A methionine flanked by a glutamine and a glutamate, all on one helix, marks this site on the Nitrosopumilus output domain-containing protein from Acidilobus. A second helix near the end of the chain adds leucine, asparagine and alanine side chains. The binder is a nanobody, numbered sequentially and not by an antibody scheme. Every structure and binding outcome here is computed, and none is measured.

Target: MLERGLRRAALGLLADLEVYFRETVGRGFVQYLMEDPVRAYRLAASRYPESLVRAALRAALRLGLGASSADVELAVEMLSTGIPSKFLALLNRAAQ

Starting nanobody: QVQLQESGGGLVQAGGSLRLSCAASGGTRKPLDMGWFRQAPGKEREFVAASNRLLGFTYYADSVRGRFTISRDNAKNTVYLEMNSLKPEDTAVYYCAARTRIKQGLRDEEEYDFWGQGTQVTVSS

A model of the two together, with the target as the first chain:
């Protein structure tokens, strides 16, 4: 019950982030995330609660890349502290 | 080693159009991001446009948005830059650039590993 509600809220935020980013920086959240993931995180966290931004990113990585829960948790945690390396590694693995 | 070959540069009147091409060959991995930088005399090299193969996103410098269009033919490992409504300030050597990994700083020249020799674009008034 609680887990499902958080997942729905996280997916709803992804849609809100796409709109917010298009209006603020002229391109969607996912596009900006691939351009500069640290800045994308910081901009999202400046508008929305950080815990919700992290949940939305975890959902996006799991759904979009099929990454394991452990990899997703680490990537988002590191990104939240300004370290994009694990996030980039997941993207590069998927690009193969 | 990925090798990049530009073509399509030349002299054109202001308001005119040119189409640049950049073909990638060699290397063990296909380029993931390919794009264009330019350098005018006495200025630093600046980002123009880039295309990402993974999700098909395109990126533009503000100075060219709406006038330039980047496109990609993945079967030929080639990117194109359609330049319309050209202005004298677009005069520069245009360099094709590529990278085989996603890195932070898509607009930063130091994040690209492979470079063409450049093609001159001259826009006269």
């Amino acid at each position: 019950m609680l887990e499902r509600g958080l997942r729905r809220a996280a997916l709803g935020l992804l849609a809100d982030l796409e709109v917010y980013f298009r209006e603020t920086v002229g391109r969607g959240f996912v596009q900006y995330l691939m351009e500069d993931p640290v800045r994308a995180y910081r901009l999202a966290a400046s508008r929305y609660p950080e815990s919700l931004v992290r949940a939305a990113l975890r959902a996006a990585l799991r759904l979009g890349l099929g990454a394991s829960s452990a990899d997703v948790e680490l990537a988002v945690e590191m990104l939240s502290t300004g370290i994009p390396s694990k996030f980039l590694a997941l993207l590069n693995r998927a690009a193969q | 080693q990925v090798q990049l070959q530009e073509s399509g540069g030349g002299l054109v009147q202001a308001g005119g159009s040119l189409r640049l091409s950049c073909a990638a060959s060699g290397g063990t991995r296909k380029p993931l991001d390919m794009g264009w930088f330019r350098q005018a005399p006495g200025k630093e090299r600046e980002f123009v446009a880039a295309s990402n193969r993974l999700l098909g996103f395109t990126y533009y410098a503000d100075s060219v948005r709406g006038r330039f269009t980047i496109s990609r033919d993945n079967a030929k490992n080639t990117v194109y830059l359609e330049m319309n409504s050209l202005k004298p300030e677009d005069t520069a050597v245009y360099y094709c650039a590529a990278r085989t990994r996603i890195k932070q700083g898509l607009r930063d020249e130091e994040e690209y590993d492979f470079w063409g020799q450049g093609t001159q674009v001259t826009v006269s008034s």

The methionine is target M34. The binder's CDR2 loop rests L54, L55 and F57 against it, while Y59 lies along target Q31 and E35. From CDR3, R107 forms a salt bridge with target E35, and I102 meets L91 and N92 on the second helix. Each variant modifies the working design, the best so far, which is initially this sequence. All replacements are in the binder.

The thing to know about R29I, I102T and Q104V is that together they greatly weaken predicted binding. R29 only grazes target Q96, but I102 touches target L91, and Q104 hydrogen-bonds to target D36. Threonine offers less nonpolar surface and valine cannot make that side-chain bond. The variant has no reliable placement, however, so these explanations remain guesses.

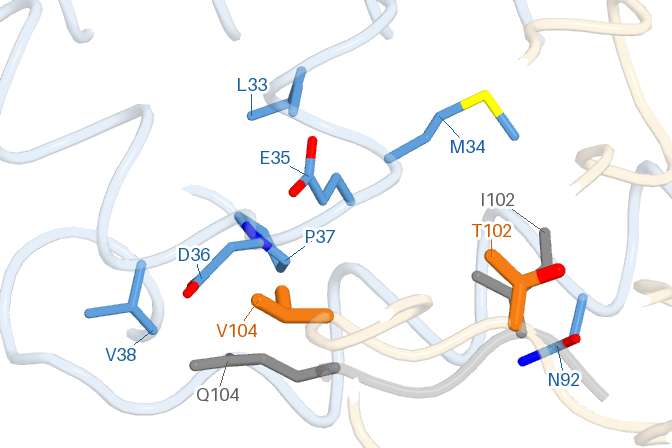
Q104V and I102T, overlaid on the earlier pose near target D36, P37, V38 and N92, with old side chains gray, new ones orange and target residues blue. Dashes in these pictures mark polar contacts in a single prediction; the text goes by what most predictions agree on, which may be fewer bonds.

Against the target, the L55V, F57Q and G105S form is predicted to perform far worse than the working design. L55 and F57 cover target M34, and G105 makes a backbone hydrogen bond with target E35. No convincing complex emerges. Thinning the methionine's nonpolar cover could be responsible, as could crowding the glycine's position.

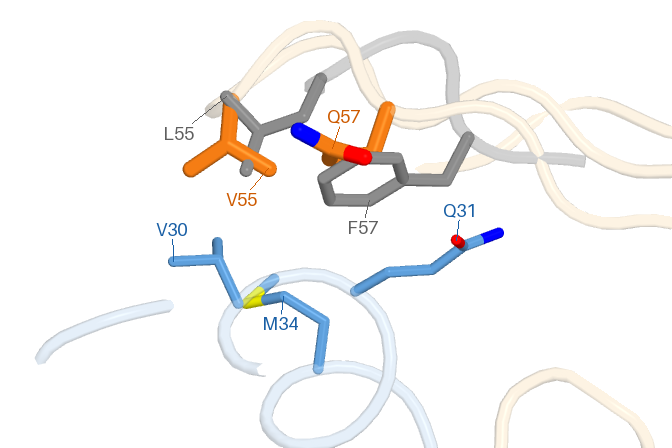
F57Q and L55V beside target V30, Q31 and M34.

Y59L, I102Y and L106N make the nanobody bind much worse in the model. Leucine cannot reproduce Y59's hydrogen bond to the backbone of target Q31, tyrosine adds bulk near target L91, and asparagine puts a polar group where L106 leans on target E35. With the pose uncertain, the effects cannot be separated.

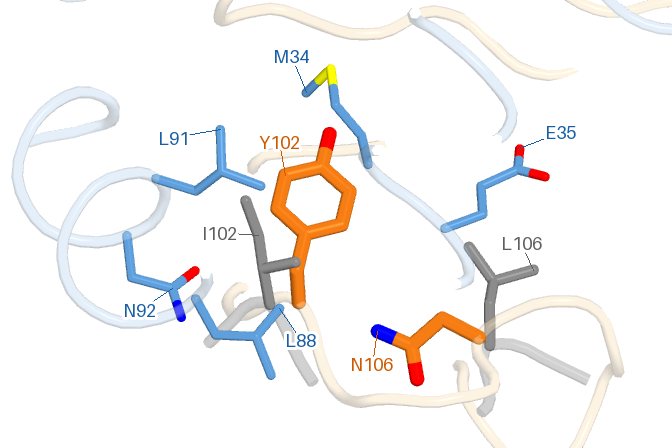
I102Y and L106N among target M34, E35, L88, L91 and N92.

The binder bearing L54F and Y59R is expected to engage the target far less tightly. L54 originally touches target M34 and A95, and Y59 lies against Q31 and E35. Arginine might seem a natural partner for that glutamate, but it gives up a rigid ring and approaches the target's positive R27. The model settles on no pose, and either replacement could be at fault.

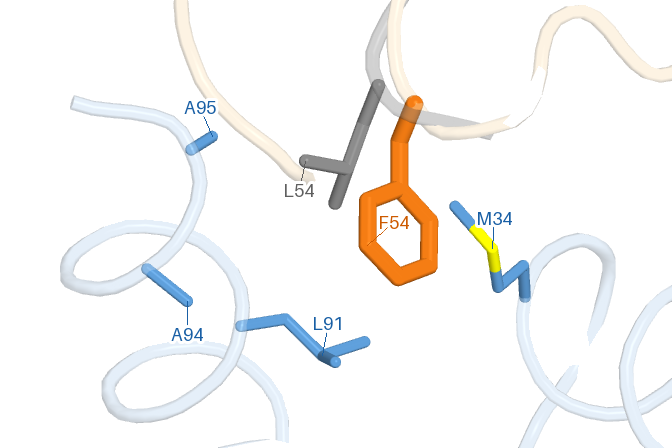
L54F overlaid on the earlier pose, near target M34, L91, A94 and A95.

In a phrase, the prediction for Y59R with R101L is much worse. R101 starts against target N92, and the new contacts again cannot be trusted. Y59R is shared with the previous variant, making it the natural suspect. The working design is still the starting sequence.

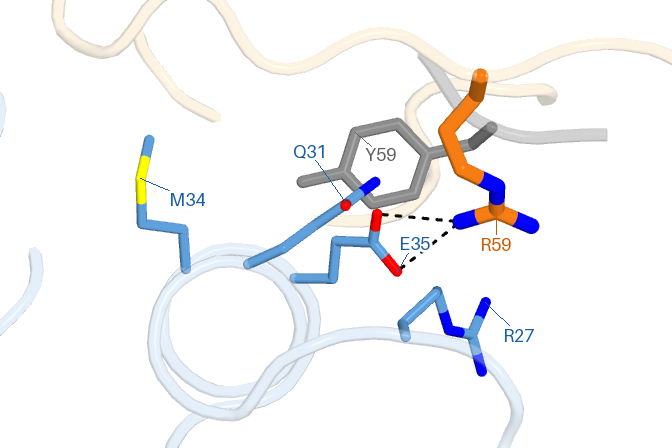
Y59R with target R27, Q31, M34 and E35.

The main point about N52R and T58V is that they strengthen the predicted interaction. N52 only brushes target M34, whereas the longer R52 lies against it and hydrogen-bonds to its backbone. Arginine suits an exposed carbonyl near the end of a helix, which may explain the gain. V58 keeps the bond to target Q31, which uses the binder's backbone. Meanwhile, L54 shifts from target A95 toward L91, and Q104 loses target D36. Both replacements enter the working design.

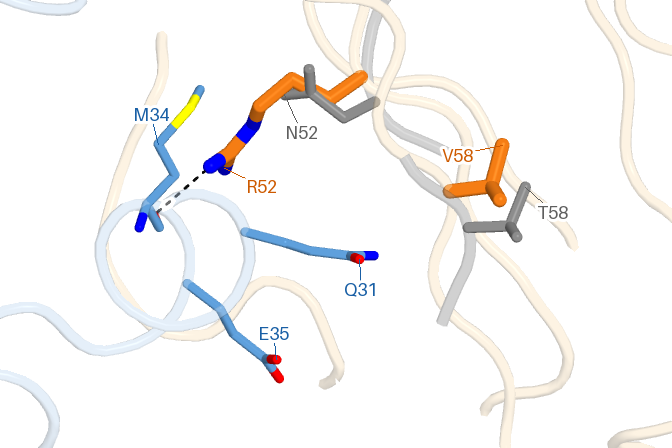
N52R and T58V near target Q31, M34 and E35.

Against the target, the L32Q, L54F and R101L form is predicted to outperform the working design. F54 trades the leucine's contacts with target M34 and L91 for L65 and A95, while keeping A94. A broad ring plausibly suits this nonpolar patch. L101 still touches target N92, which I102 now also rests against, and Q32 only grazes target A95. R52 and L55 ease away from target M34.

All three replacements are carried forward, though none can take sole credit. L54F and R101L each appeared earlier beside Y59R, which deepens the suspicion of that arginine, although the background has also changed.

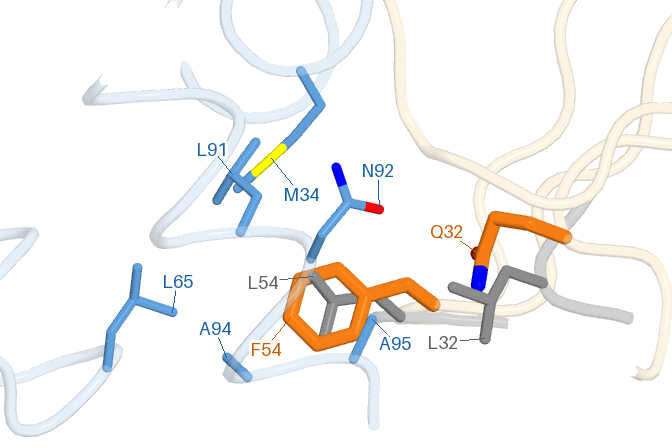
L54F and L32Q with target M34, L65, L91, N92, A94 and A95.

I102L, Q104R and R107Y make the nanobody bind worse in the model. L102 preserves the isoleucine's contacts with target L91 and N92. Q104 now sits against target P84, but R104 only skims that area. Y107 hydrogen-bonds to target E35 in place of the salt bridge. Losing the charge pair is a plausible cost, as is the looser fit at 104.

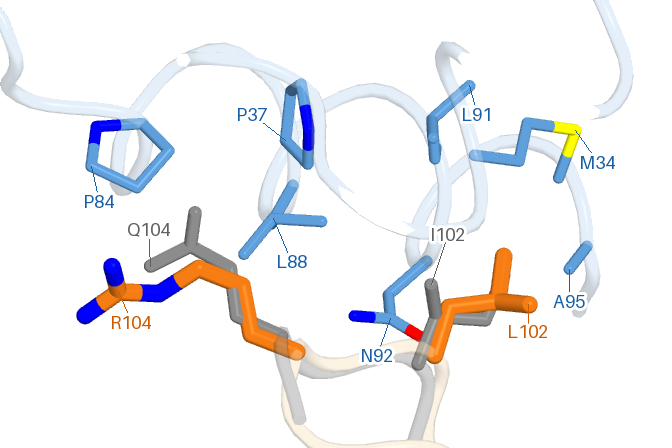
I102L and Q104R near target P37, P84, L88, L91 and N92.

The binder bearing Q32Y, L55R and I102P is expected to hold the target far less tightly. Q32 and L55 have only glancing contacts, with target A95 and M34 respectively, whereas I102 has a backbone hydrogen bond to target N92. Proline lacks an amide hydrogen and restricts the loop, so it may disrupt that arrangement. No dependable pose is available to check this.

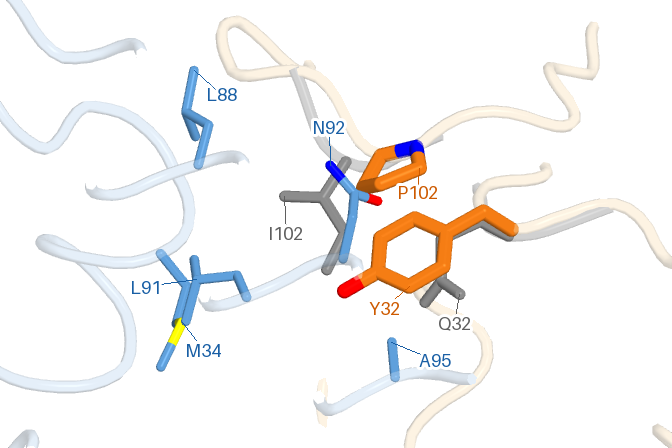
I102P and Q32Y overlaid on the earlier pose, near target L88, L91, N92 and A95.

In a word, the prediction for R53H with L101F is neutral. R53 only grazes target A95, and H53 has no lasting contact. F101 rests against target N92 as leucine does, suggesting room for a ring but little reward for it. The working design stays as it is.

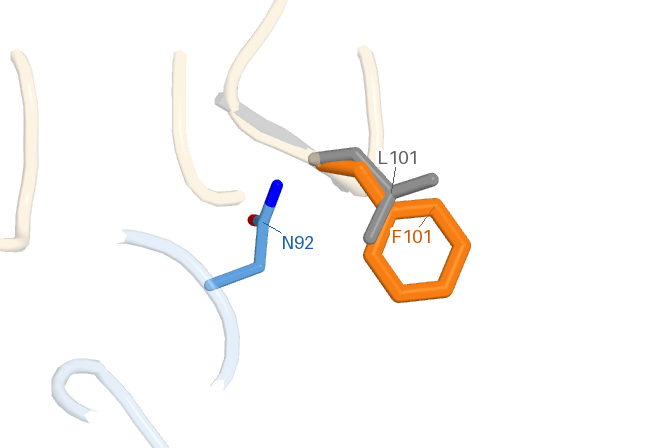
L101F beside target N92.

What matters about R53Y, Y59F and L101A is that they weaken predicted binding. Y53 remains at the fringe, near target A95. F59 keeps the ring against target Q31 and E35 but, lacking the hydroxyl, loses the bond to Q31's backbone. A101 hardly reaches target N92. Either loss could account for the decline.

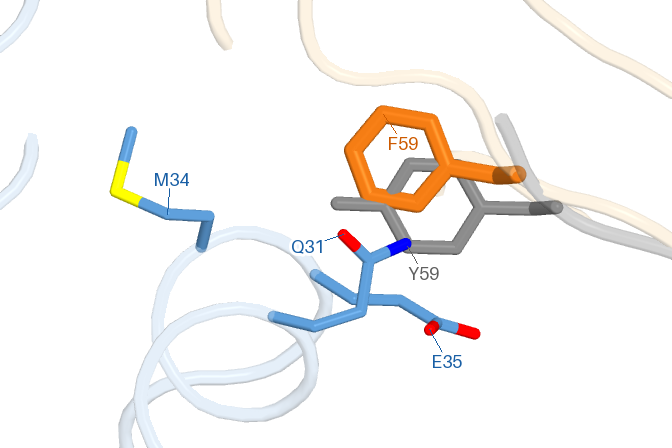
Y59F with target Q31, M34 and E35.

Against the target, the Y59H and I102N form is predicted to fare far worse than the working design. Histidine has less reach toward target Q31 than tyrosine, and asparagine puts a polar amide where isoleucine meets target L91. Both halves of the interface may suffer, though the modelled placement is too uncertain to show how.

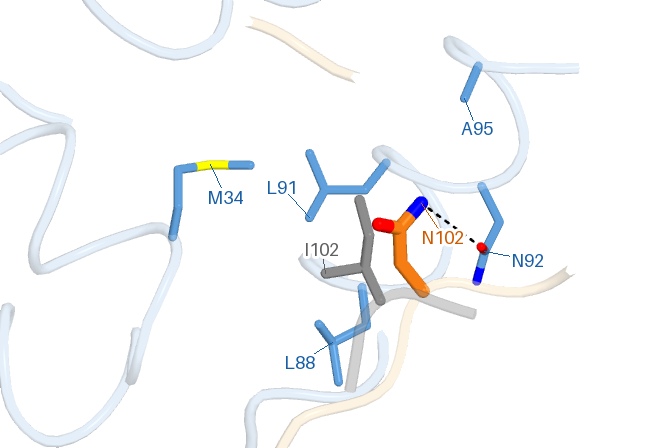
I102N near target M34, L88, L91, N92 and A95.

R53D, F57G and Y59L make the nanobody bind much worse in the model. D53 loses a marginal contact, and G57 gives up all of the phenylalanine's contacts with target V30, Q31 and M34. L59 touches target R27 and E35 but leaves Q31. L55, Q104 and G105 pick up contacts, yet these apparently cannot make up for removing both rings from this helix.

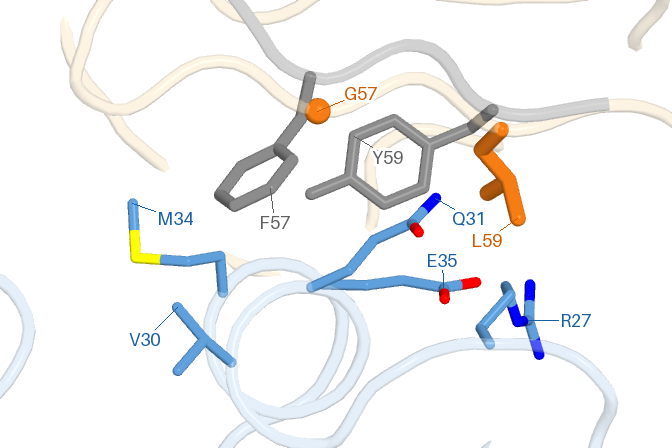
Y59L and F57G with target R27, V30, Q31, M34 and E35.

The binder bearing F54G, Q104L and R107N is expected to engage the target far less tightly. Glycine removes the ring from target L65, A94 and A95, leucine alters the side chain at target P84, and asparagine cannot form the salt bridge with target E35. No credible pose results, perhaps because separate anchors go at once.

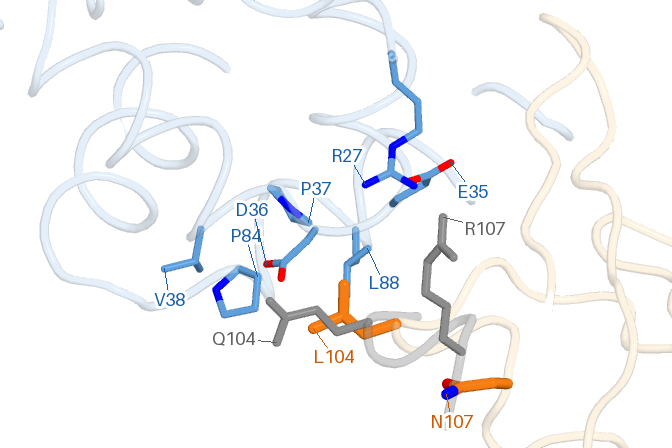
Q104L and R107N near target R27, E35, P37 and P84.

Summed up briefly, the prediction for Y59H with L101F is much worse. F101 retains target N92. H59 leaves target Q31 and hydrogen-bonds to R27 instead, while R107 loses its salt bridge with target E35. New contacts from F54, Q104 and L106 do not compensate. Since L101F was tolerated alongside R53H, the histidine is the likelier cause.

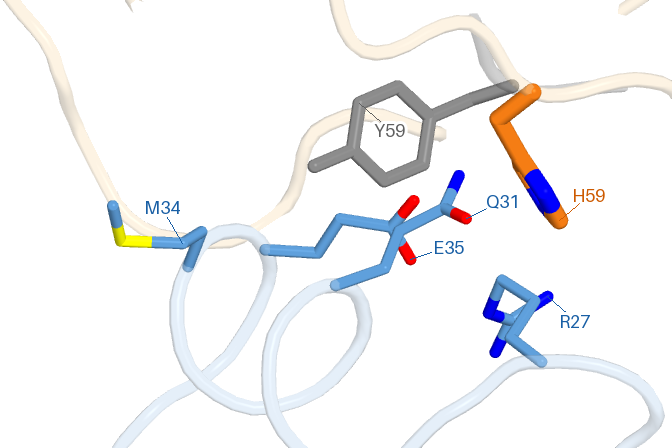
Y59H with target R27, Q31, M34 and E35.

The thing to know about F57Y and Y59A is that they weaken the predicted interaction. Y57 hydrogen-bonds to target Q31 and E35 but no longer covers V30 and M34. A59 scarcely reaches target E35, and V58 loses its backbone bond to target Q31. The new tyrosine seems to take over part of the old one's role at the expense of its own nonpolar contacts.

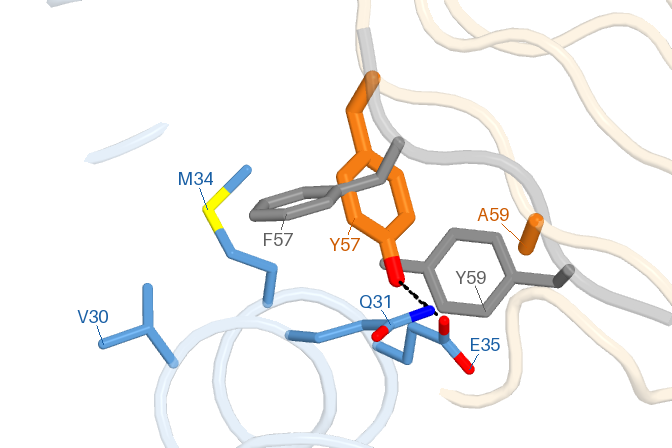
F57Y and Y59A near target V30, Q31, M34 and E35.

The best design overall carries L32Q, N52R, L54F, T58V and R101L. It is predicted to bind far better than the start, and its interface is modelled with confidence.

Final nanobody: QVQLQESGGGLVQAGGSLRLSCAASGGTRKPQDMGWFRQAPGKEREFVAASRRFLGFVYYADSVRGRFTISRDNAKNTVYLEMNSLKPEDTAVYYCAARTLIKQGLRDEEEYDFWGQGTQVTVSS

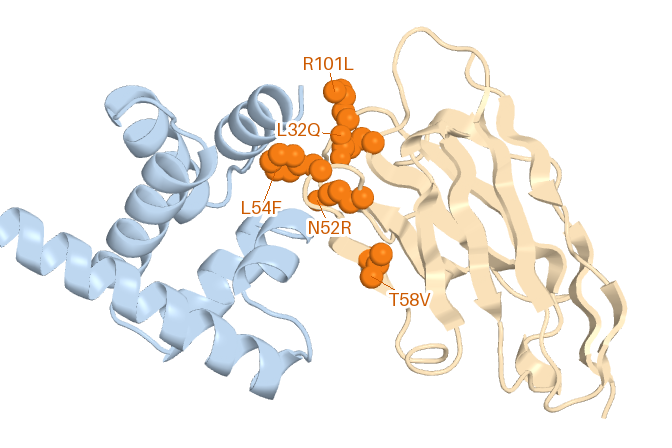
The whole final complex, with the target pale blue, the binder pale orange and side chains that differ from the start as orange spheres.

The predictions favor a binder that grips both helices, though replacements always came in groups and individual roles are inferred. Along target V30 to E35, they favor phenylalanine at binder position 57 for nonpolar cover, and tyrosine at 59 for both its ring and its bond to Q31's backbone. Every variant that replaces Y59 is predicted to bind worse. Arginine at 52 reaches the backbone of target M34, and arginine at 107 pairs with E35. Position 58 bonds through its backbone and accepts valine.

On the other side, the predictions favor an aromatic ring at 54 against target L65, A94 and A95, and leucine or phenylalanine at 101 against N92. At 102 they favor isoleucine, which touches target L91 while its backbone bonds to N92. Glutamine stays at 104, beside target P84, and positions 32 and 53 are peripheral. The changes to avoid are stripping the rings from 54, 57 or 59, putting a polar residue or proline at 102, and giving up the charge pair with target E35. New hydrogen bonds elsewhere do not appear to repay the loss of these contacts.